Student: The target is a DUF4823 domain-containing protein from Paraburkholderia: MPGLTAKNKAKSFGEDVKKTIIALCVALTACTASYQNQDLAGSGAIPTHLSASSLVYVAMPADGAYESTVYPGSGRTTAQAVAAAFARHGSAVTIADATAPRERVIADARAAGAQFAAVPVISHWEPRATEWSGRPSRMSVSLAMIDVPSGAVVSNVELSGRSRIISFTSTSPDSLLREPIGKYVDGLYSR

The starting minibinder is: DDDYEWWIKFFVVVEDDDGDEYEFYFDYYNDELSFSSEDYDGDDADKFKRELKRLMEDFFDGN

Predicted complex (target, then binder):
């Protein structure tokens, strides 16, 4: 998702940073704009600060797939898990009806009166075929936060979960992402 | 301690006064934040890295 990274200059670092990681650029706001070998004193780089009065618009991701199998409804399940995390903090949440390009997501969020848009994208959706398959379930979602008035991505992370390889306990696909989603969203509300 | 594990990965882009950009990769796993600082050796680099890590730890620690 390089399109979600708002770099003014996408120049390479040294050899240790050549591998592109799909991640969200938290630095767009404070660390990139203001640092001169002094203070990070900062607002903005990470913390979009939300409160219970913040209205959040959650975009609808496309359904997840693994190999040739599409998992219908997995996009809505993901959007609902994201929405639940914001709602736990008391924010009003609207979930999009369908997938849309980023520009349309921002326009719809603005029309809904939202201050922020949360844009999940399912990057991996591999449910365990059976409990005895010896293969873990694996799920990954990138989650971008957009400040709706500016249209800027202000936070973006990759959230992942994996079941234990050998387990007599079944773990549902949506439960693998609940904790990392919750942890990230809690950070958005913390000071 | 559960039947599953989870983690969060992200990076932060830092621009110096010359306009050069540096990416710092963070991995939040098992209640611990780690990062790699790729090729950032400017003056006060150690202070900057400590402050950046502290800021990201505060995000996850709720402080």
């Amino acid at each position: 998702m390089p399109g979600l990274t708002a770099k003014n200059k996408a120049k390479s670092f040294g050899e240790d940073v050549k591998k592109t990681i799909i991640a969200l650029c938290v630095a767009l706001t404070a660390c990139t704009a203001s640092y001169q070998n002094q203070d990070l004193a900062g607002s903005g780089a990470i913390p979009t600060h939300l409160s219970a009065s913040s209205l959040v618009y959650v975009a609808m991701p496309a359904d997840g797939a693994y190999e040739s199998t599409v998992y219908p409804g997995s996009g809505r399940t993901t959007a609902q898990a994201v929405a639940a995390a914001f709602a736990r903090h008391g924010s009003a949440v609207t979930i999009a009806d369908a997938t849309a390009p980023r520009e349309r997501v921002i326009a719809d969020a603005r029309a809904a009166g939202a201050q922020f848009a949360a844009v999940p994208v399912i990057s991996h959706w591999e449910p365990r075929a059976t409990e005895w398959s010896g293969r873990p379930s694996r799920m990954s979602v990138s989650l971008a936060m957009i400040d709706v008035p500016s249209g800027a991505v202000v936070s973006n992370v990759e959230l992942s979960g994996r079941s234990r390889i050998i387990s007599f306990t079944s773990t549902s696909p949506d439960s693998l992402l609940r904790e990392p989603i919750g942890k990230y969203v809690d950070g958005l509300y913390s000071r | 301690d559960d039947d599953y594990e989870w983690w969060i990965k992200f990076f932060v882009v830092v621009e110096d006064d010359d306009g050069d950009e540096y990416e710092f990769y963070f991995d939040y796993y098992n209640d611990e934040l780690s990062f790699s600082s790729e090729d950032y050796d400017g003056d006060d680099a150690d202070k900057f890295k400590r402050e950046l890590k502290r800021l990201m730890e505060d995000f996850f620690d709720g402080n």

How does it sit?

Tutor: The binder's first strand pairs with the target's strand at Glu158, Ser160 and Arg162. The binder's Tyr4, Trp6 and Ile8 lie against the target helix spanning Leu176 to Tyr184, which the binder's own helix also reaches. Every structure and binding outcome we discuss is computed, not measured.

Student: The first candidate changes tryptophan 6 to proline and phenylalanine 59 to histidine. Trp6 touches the target's Glu179, Pro180 and Lys183; Phe59 touches its Ile46, Tyr184, Gly187 and Leu188. Is this worth pursuing?

Tutor: No, predicted binding is far worse, with no reliable pose. Proline may disrupt the pairing strand, and histidine may be too polar for that largely hydrophobic patch.

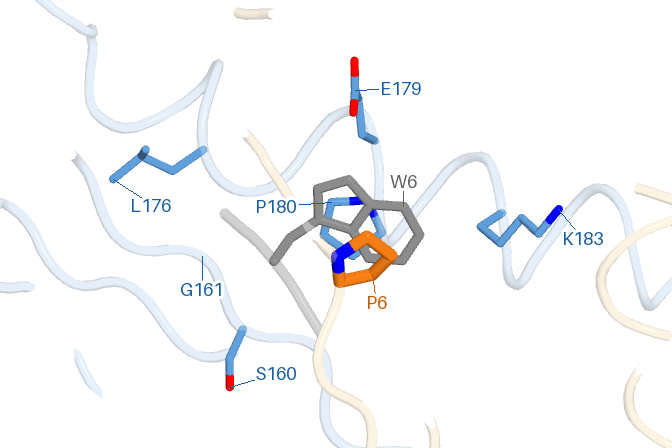
Tryptophan 6 to proline on the earlier pose near the target's Glu179, Pro180 and Lys183, with the old side chain gray, the new orange and target residues blue. The close-ups each come from a single predicted structure, whose polar contacts are dashed; the text goes by what most predictions agree on, which may be fewer bonds.

Student: Next are aspartate 2 to phenylalanine, glutamate 21 to aspartate and tyrosine 25 to arginine, none in steady target contact. Might binding be poorer?

Tutor: Yes, poorer binding is expected. The new residues make no lasting contact either. The binder shifts, bringing Phe10 against the target's Tyr184, but the contacts don't explain the decline.

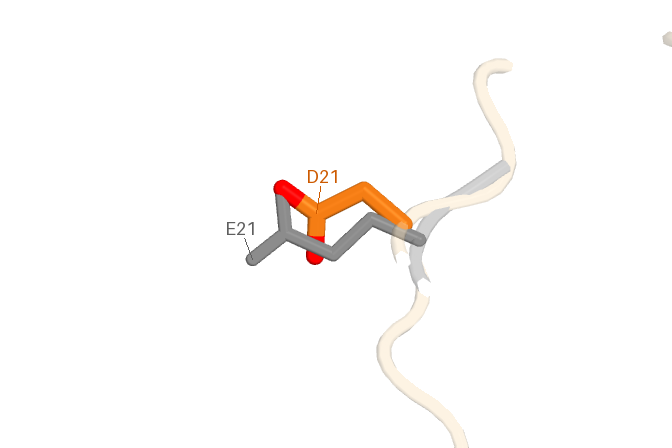
Glutamate 21 to aspartate, with no target residue close enough to draw.

Student: What about tryptophan 6 to lysine, on the target's helix, with asparagine 63 to aspartate, which grazes the target's Arg191? Should I worry?

Tutor: Yes, binding is predicted to worsen greatly, and no dependable pose emerges. Both candidates lacking Trp6 fare badly, suggesting its broad ring matters, though neither isolates it.

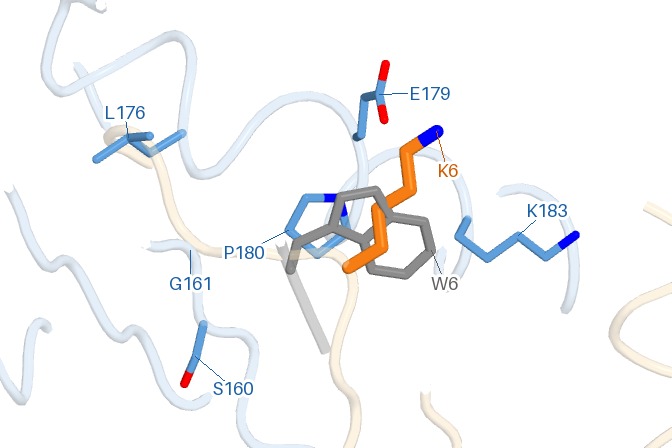
Tryptophan 6 to lysine on the earlier pose, near the target's Glu179, Pro180 and Lys183.

Student: Do valine 13 to tyrosine and glutamate 51 to tryptophan do anything? Val13 rests on the target's Cys25; Glu51 has no steady partner.

Tutor: Yes, they weaken predicted binding. Tyr13 only brushes the target's Leu24, and Trp51 finds no partner. The added bulk may displace the binder without filling a pocket.

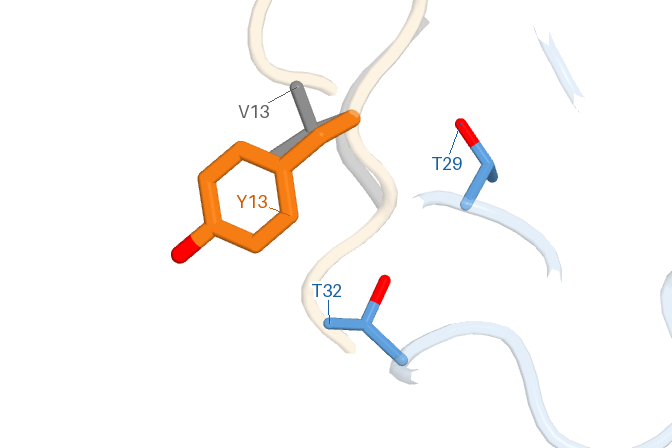
Valine 13 to tyrosine near the target's Thr29 and Thr32.

Student: Val12 skims the target's Ala27, and loop residue Tyr40 has no lasting contact. With valine 12 to threonine and tyrosine 40 to glycine, would binding stay the same?

Tutor: No, it is predicted to decrease. Thr12 skims the target's Gly42 instead, and Gly40 stays clear. Glycine might loosen the binder's loop, but the contacts say little.

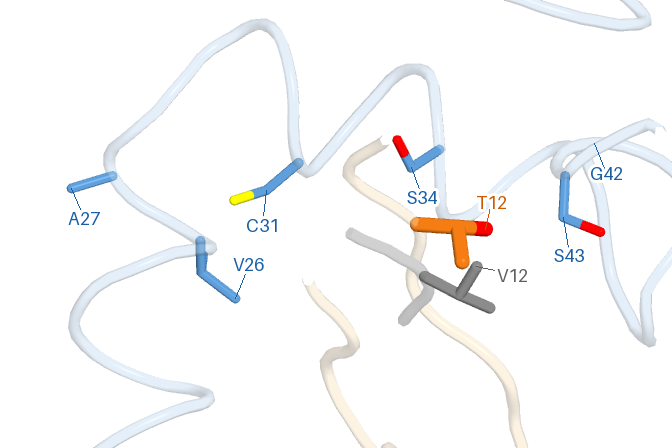
Valine 12 to threonine near the target's Ala27 and Gly42.

Student: Is phenylalanine 60 to aspartate with asparagine 63 to tyrosine worth pursuing? Phe60 lies against the target's Lys183 and hydrogen-bonds to it through the backbone; Asn63 grazes its Arg191.

Tutor: No, modelled binding is far worse, leaving no trustworthy pose. Aspartate might seem a natural partner for lysine, but a ring can cover lysine's hydrocarbon stem. Losing that cover may hurt, though Tyr63 could contribute.

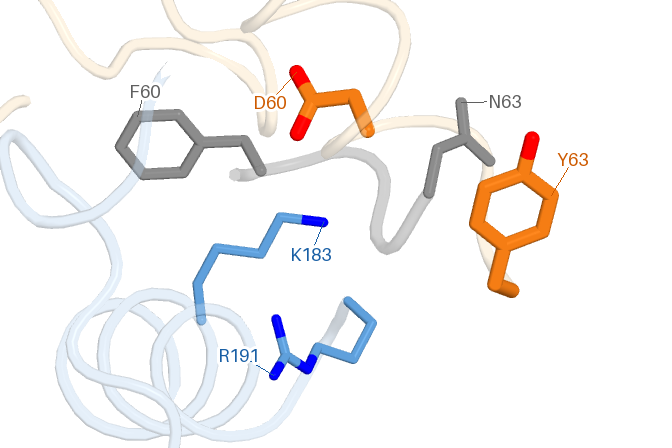
Phenylalanine 60 to aspartate and asparagine 63 to tyrosine on the earlier pose, near the target's Lys183 and Arg191.

Student: Might glutamate 23 to aspartate with tyrosine 40 to methionine bind more poorly? Neither original residue touches the target consistently.

Tutor: Yes, that is the prediction. Met40 reaches the target's Phe13, while Asp23 stays unengaged. Both replacements of Tyr40 accompany declines, so it might support the binder's fold.

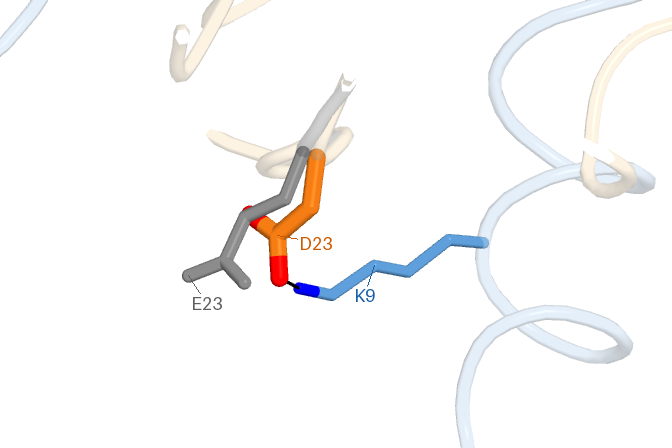
Glutamate 23 to aspartate near the target's Lys9.

Student: Now phenylalanine 35 to isoleucine and leucine 55 to glutamate. Phe35, in the third strand, has no steady contact, but helix residue Leu55 sits against the target's Ile46. Could this wreck binding?

Tutor: No, it should enhance it, and both replacements carry forward into the best design so far. Neither new residue holds the target, and Phe59 leaves the target's Ile46 as the pose shifts. Glutamate may suit an exposed helix position, but the contacts don't account for the gain.

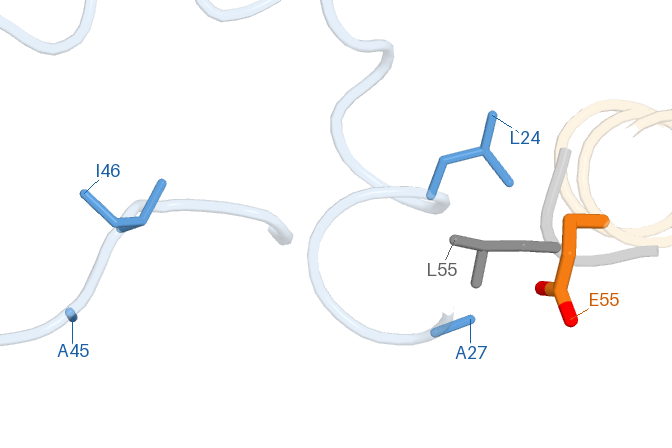
Leucine 55 to glutamate near the target's Ala45 and Ile46.

Student: Do phenylalanine 10 to methionine, tyrosine 28 to leucine and aspartate 41 to proline affect binding? Phe10 touches the target's Val157, Tyr28 its Lys183, and Asp41 nothing steadily.

Tutor: Yes, they weaken it greatly in the predictions. Met10 and Leu28 keep those partners, while the binder's Tyr4 and Trp6 lose hydrogen bonds to the target's Glu179. Methionine may fit less snugly than a ring, or Pro41 may strain its loop.

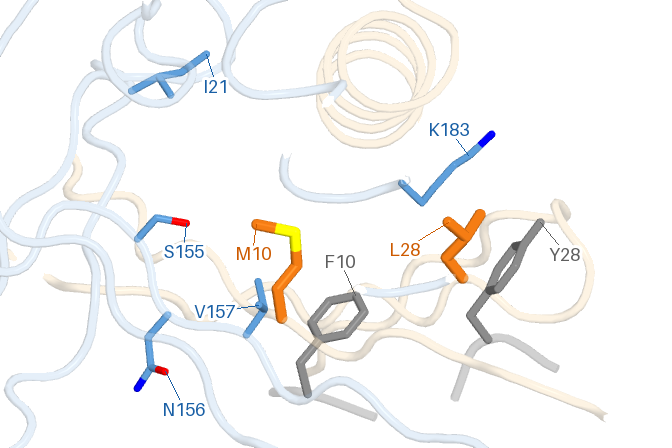
Phenylalanine 10 to methionine and tyrosine 28 to leucine near the target's Val157 and Lys183.

Student: Suppose the only differences were valine 14 to glutamine, glutamate 51 to lysine and glycine 62 to leucine. Just Gly62 touches the target, faintly, at Ser190. Would binding remain the same?

Tutor: No, it is predicted to increase, so all three join the best design so far. None makes steady contact, and the hydrogen bonds to the target's Glu179 disappear here too, suggesting they are dispensable. Lys51 might steady the binder's helix by pairing with Glu55, one turn away, but that is conjecture.

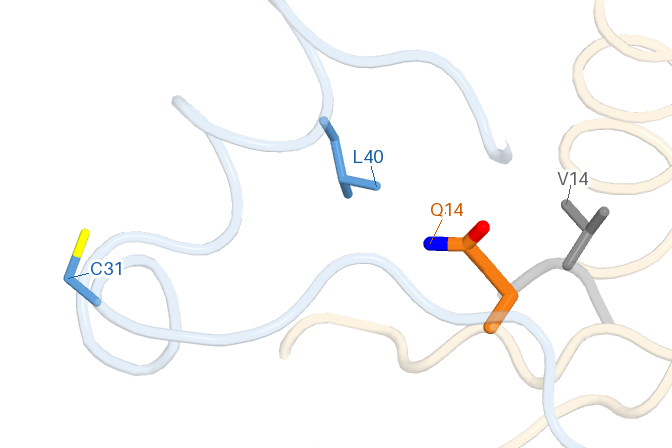
Valine 14 to glutamine near the target's Cys31 and Leu40.

Student: Is lysine 9 to leucine, valine 13 to isoleucine and glutamate 38 to phenylalanine worth pursuing? Lys9 pairs with the backbone of the target's Glu158, Val13 now lacks a partner, and Glu38 brushes the target's Leu4.

Tutor: No, computed binding is far worse. Leu9 keeps the backbone bond, Ile13 grazes the target's Ser43, and Phe38 has no steady contact. Losing a positive charge near the target's Glu158 might matter, as might exposing greasy side chains.

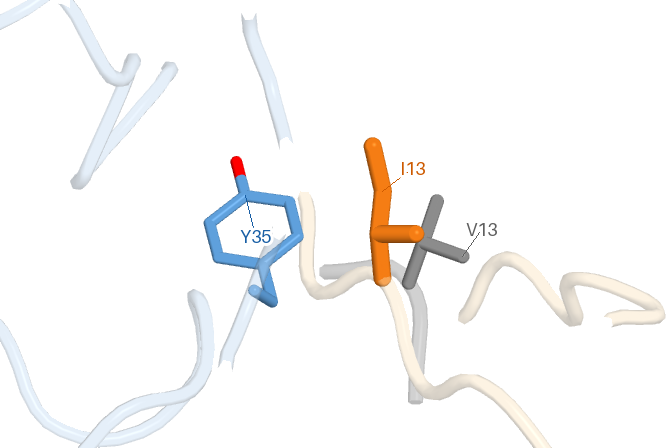
Valine 13 to isoleucine near the target's Tyr35.

Student: Might glutamate 23 to lysine with tyrosine 28 to leucine bind more poorly? Glu23 is unengaged, and Tyr28 rests on the target's Lys183.

Tutor: No, predicted binding is similar, and the best design so far stands. Lys23 stays unengaged, Leu28 keeps the packing, and the binder's Asp31 gains a salt bridge to that same lysine. Leucine seems tolerable, which points toward Met10 or Pro41 in the earlier decline.

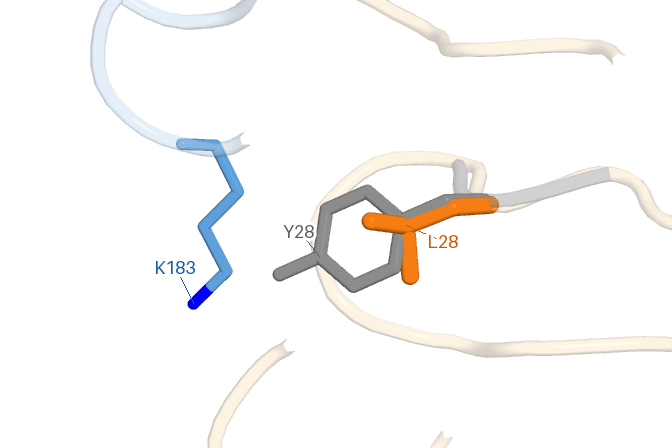
Tyrosine 28 to leucine beside the target's Lys183.

Student: Should I worry about phenylalanine 48 to alanine with methionine 56 to leucine? Both are in the helix, and only Met56 touches the target, at Ile46.

Tutor: Yes, binding is predicted to worsen, although Leu56 keeps that contact and the hydrogen bonds to the target's Glu179 return. Alanine could leave a hollow within the binder, or branched leucine could fit less well than flexible methionine.

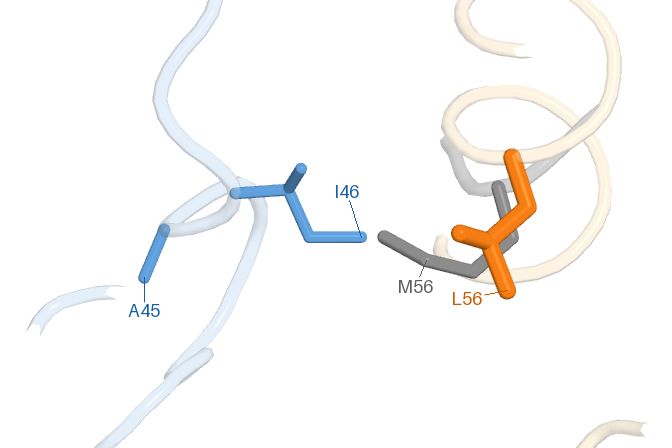
Methionine 56 to leucine near the target's Ala45 and Ile46.

Student: Do tyrosine 28 to glutamine, aspartate 41 to serine and lysine 51 to tyrosine do anything? Only Tyr28 holds the target, at Lys183.

Tutor: Yes, predicted binding drops sharply. None of the new residues makes steady contact. Glutamine gives up packing that leucine preserves, so position 28 may need a hydrophobic side chain, though the other replacements could share responsibility.

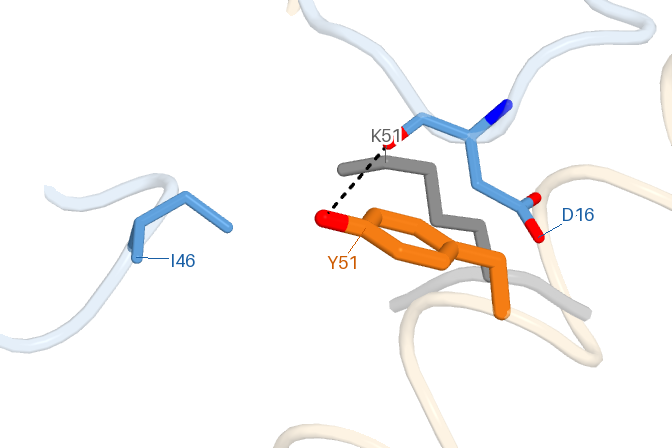
Lysine 51 to tyrosine near the target's Asp16 and Ile46.

Student: With glycine 19 to aspartate, aspartate 39 to glutamine and leucine 52 to tyrosine, would binding stay the same? Asp39 skims the target's Lys7 and Asn8; the others currently have no steady partners.

Tutor: No, it is expected to decrease. Tyr52 reaches the target's Gly44, but Gln39 loses its light contacts and Asp19 adds none. Removing a negative charge near the target's Lys7 may cost something.

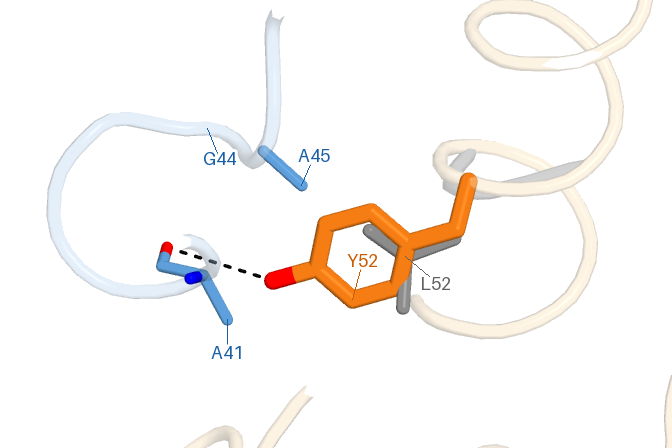
Leucine 52 to tyrosine near the target's Ala41, Gly44 and Ala45.

Student: Is isoleucine 8 to histidine, glutamate 21 to aspartate and aspartate 41 to arginine worth pursuing? Only Ile8 engages the target, at Val157, Leu159, Pro180, Lys183 and Tyr184.

Tutor: No, the prediction is far worse, with no convincing pose. Polar histidine probably suits the hydrophobic groove between the target's strand and helix poorly. However, the other two positions have also changed only in poorer candidates.

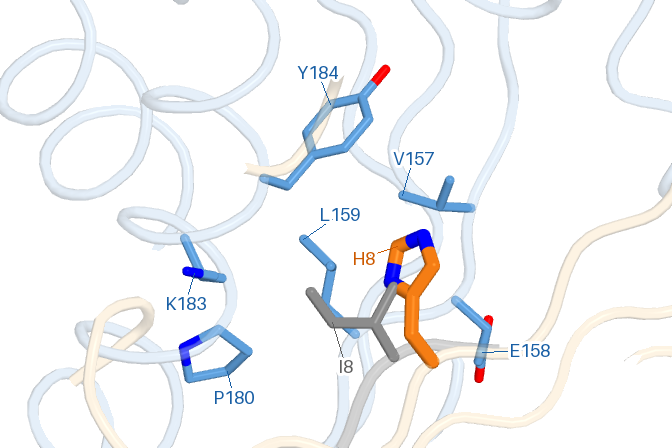
Isoleucine 8 to histidine on the earlier pose, among the target's Val157, Leu159, Pro180, Lys183 and Tyr184.

Student: Might aspartate 39 to tyrosine with methionine 56 to leucine bind more poorly? The originals skim the target's Lys7 and Asn8 and rest on its Ile46, respectively.

Tutor: Yes, poorer binding is expected. Tyr39 brushes only the target's Asn8, and Leu56 scarcely reaches its Ile46. Lost charge or looser packing could explain it.

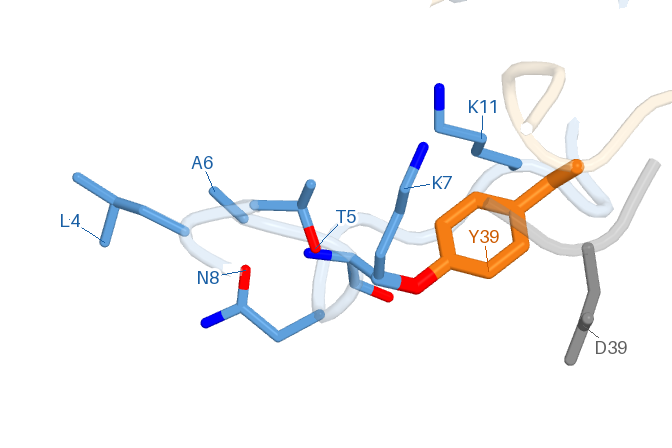
Aspartate 39 to tyrosine near the target's Lys7 and Asn8.

Student: Should I worry about serine 34 to valine, serine 36 to lysine and methionine 56 to leucine? The serines have no steady contacts; Met56 touches the target's Ile46.

Tutor: Yes, predicted binding worsens. Val34 and Lys36 find no partners, and Leu56 keeps its contact, but the binder's Phe60 loses its backbone bond to the target's Lys183. Every candidate with Leu56 declines, suggesting methionine fits better, though it never changes alone.

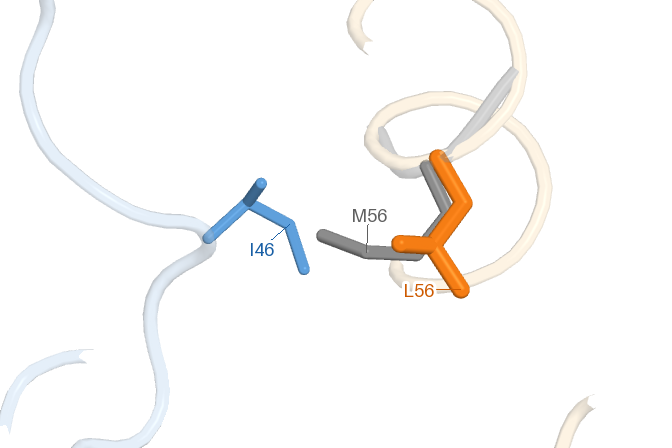
Methionine 56 to leucine beside the target's Ile46.

Student: Which design is best overall?

Tutor: The one carrying Gln14, Ile35, Lys51, Glu55 and Leu62: DDDYEWWIKFFVVQEDDDGDEYEFYFDYYNDELSISSEDYDGDDADKFKRKLKREMEDFFDLN

Its predicted binding is far better than the start's, with a confidently modelled interface. None of those residues steadily touches the target, so they probably act through the binder's fold or placement.

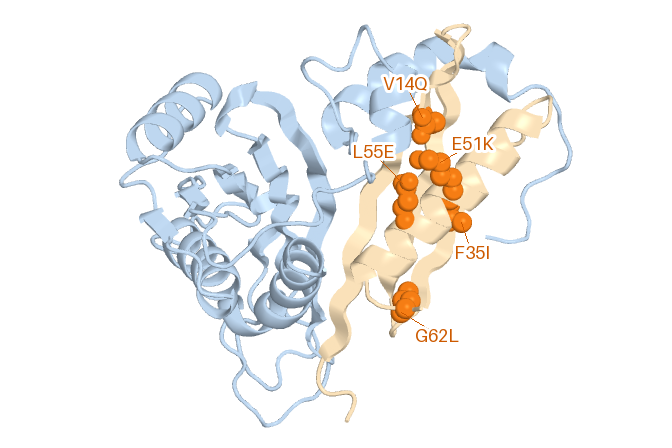
The final complex, with the target pale blue, the binder pale orange and the changed side chains as orange spheres.

Student: So what does this target want from a binder?

Tutor: The predictions favor a strand whose positions 3, 5, 7 and 9 pair with the target's backbone at Arg164, Arg162, Ser160 and Glu158. Acidic Glu5 and Asp20 form salt bridges with the target's Arg162 and Lys11.

They favor hydrophobic Ile8 in the groove, aromatic Tyr4 and Trp6 on the target's helix, and Phe10 against its Val157. The binder's Phe59 covers the target's Tyr184, Gly187 and Leu188, while flexible Met56 meets its Ile46. The target's Lys183 is best flanked by Phe60 and tyrosine or leucine at 28.

Although replacements always come in groups, the predictions argue against proline in the pairing strand, polar or charged side chains at 6, 8, 28, 59 and 60, and adding bulk merely to gain peripheral contacts.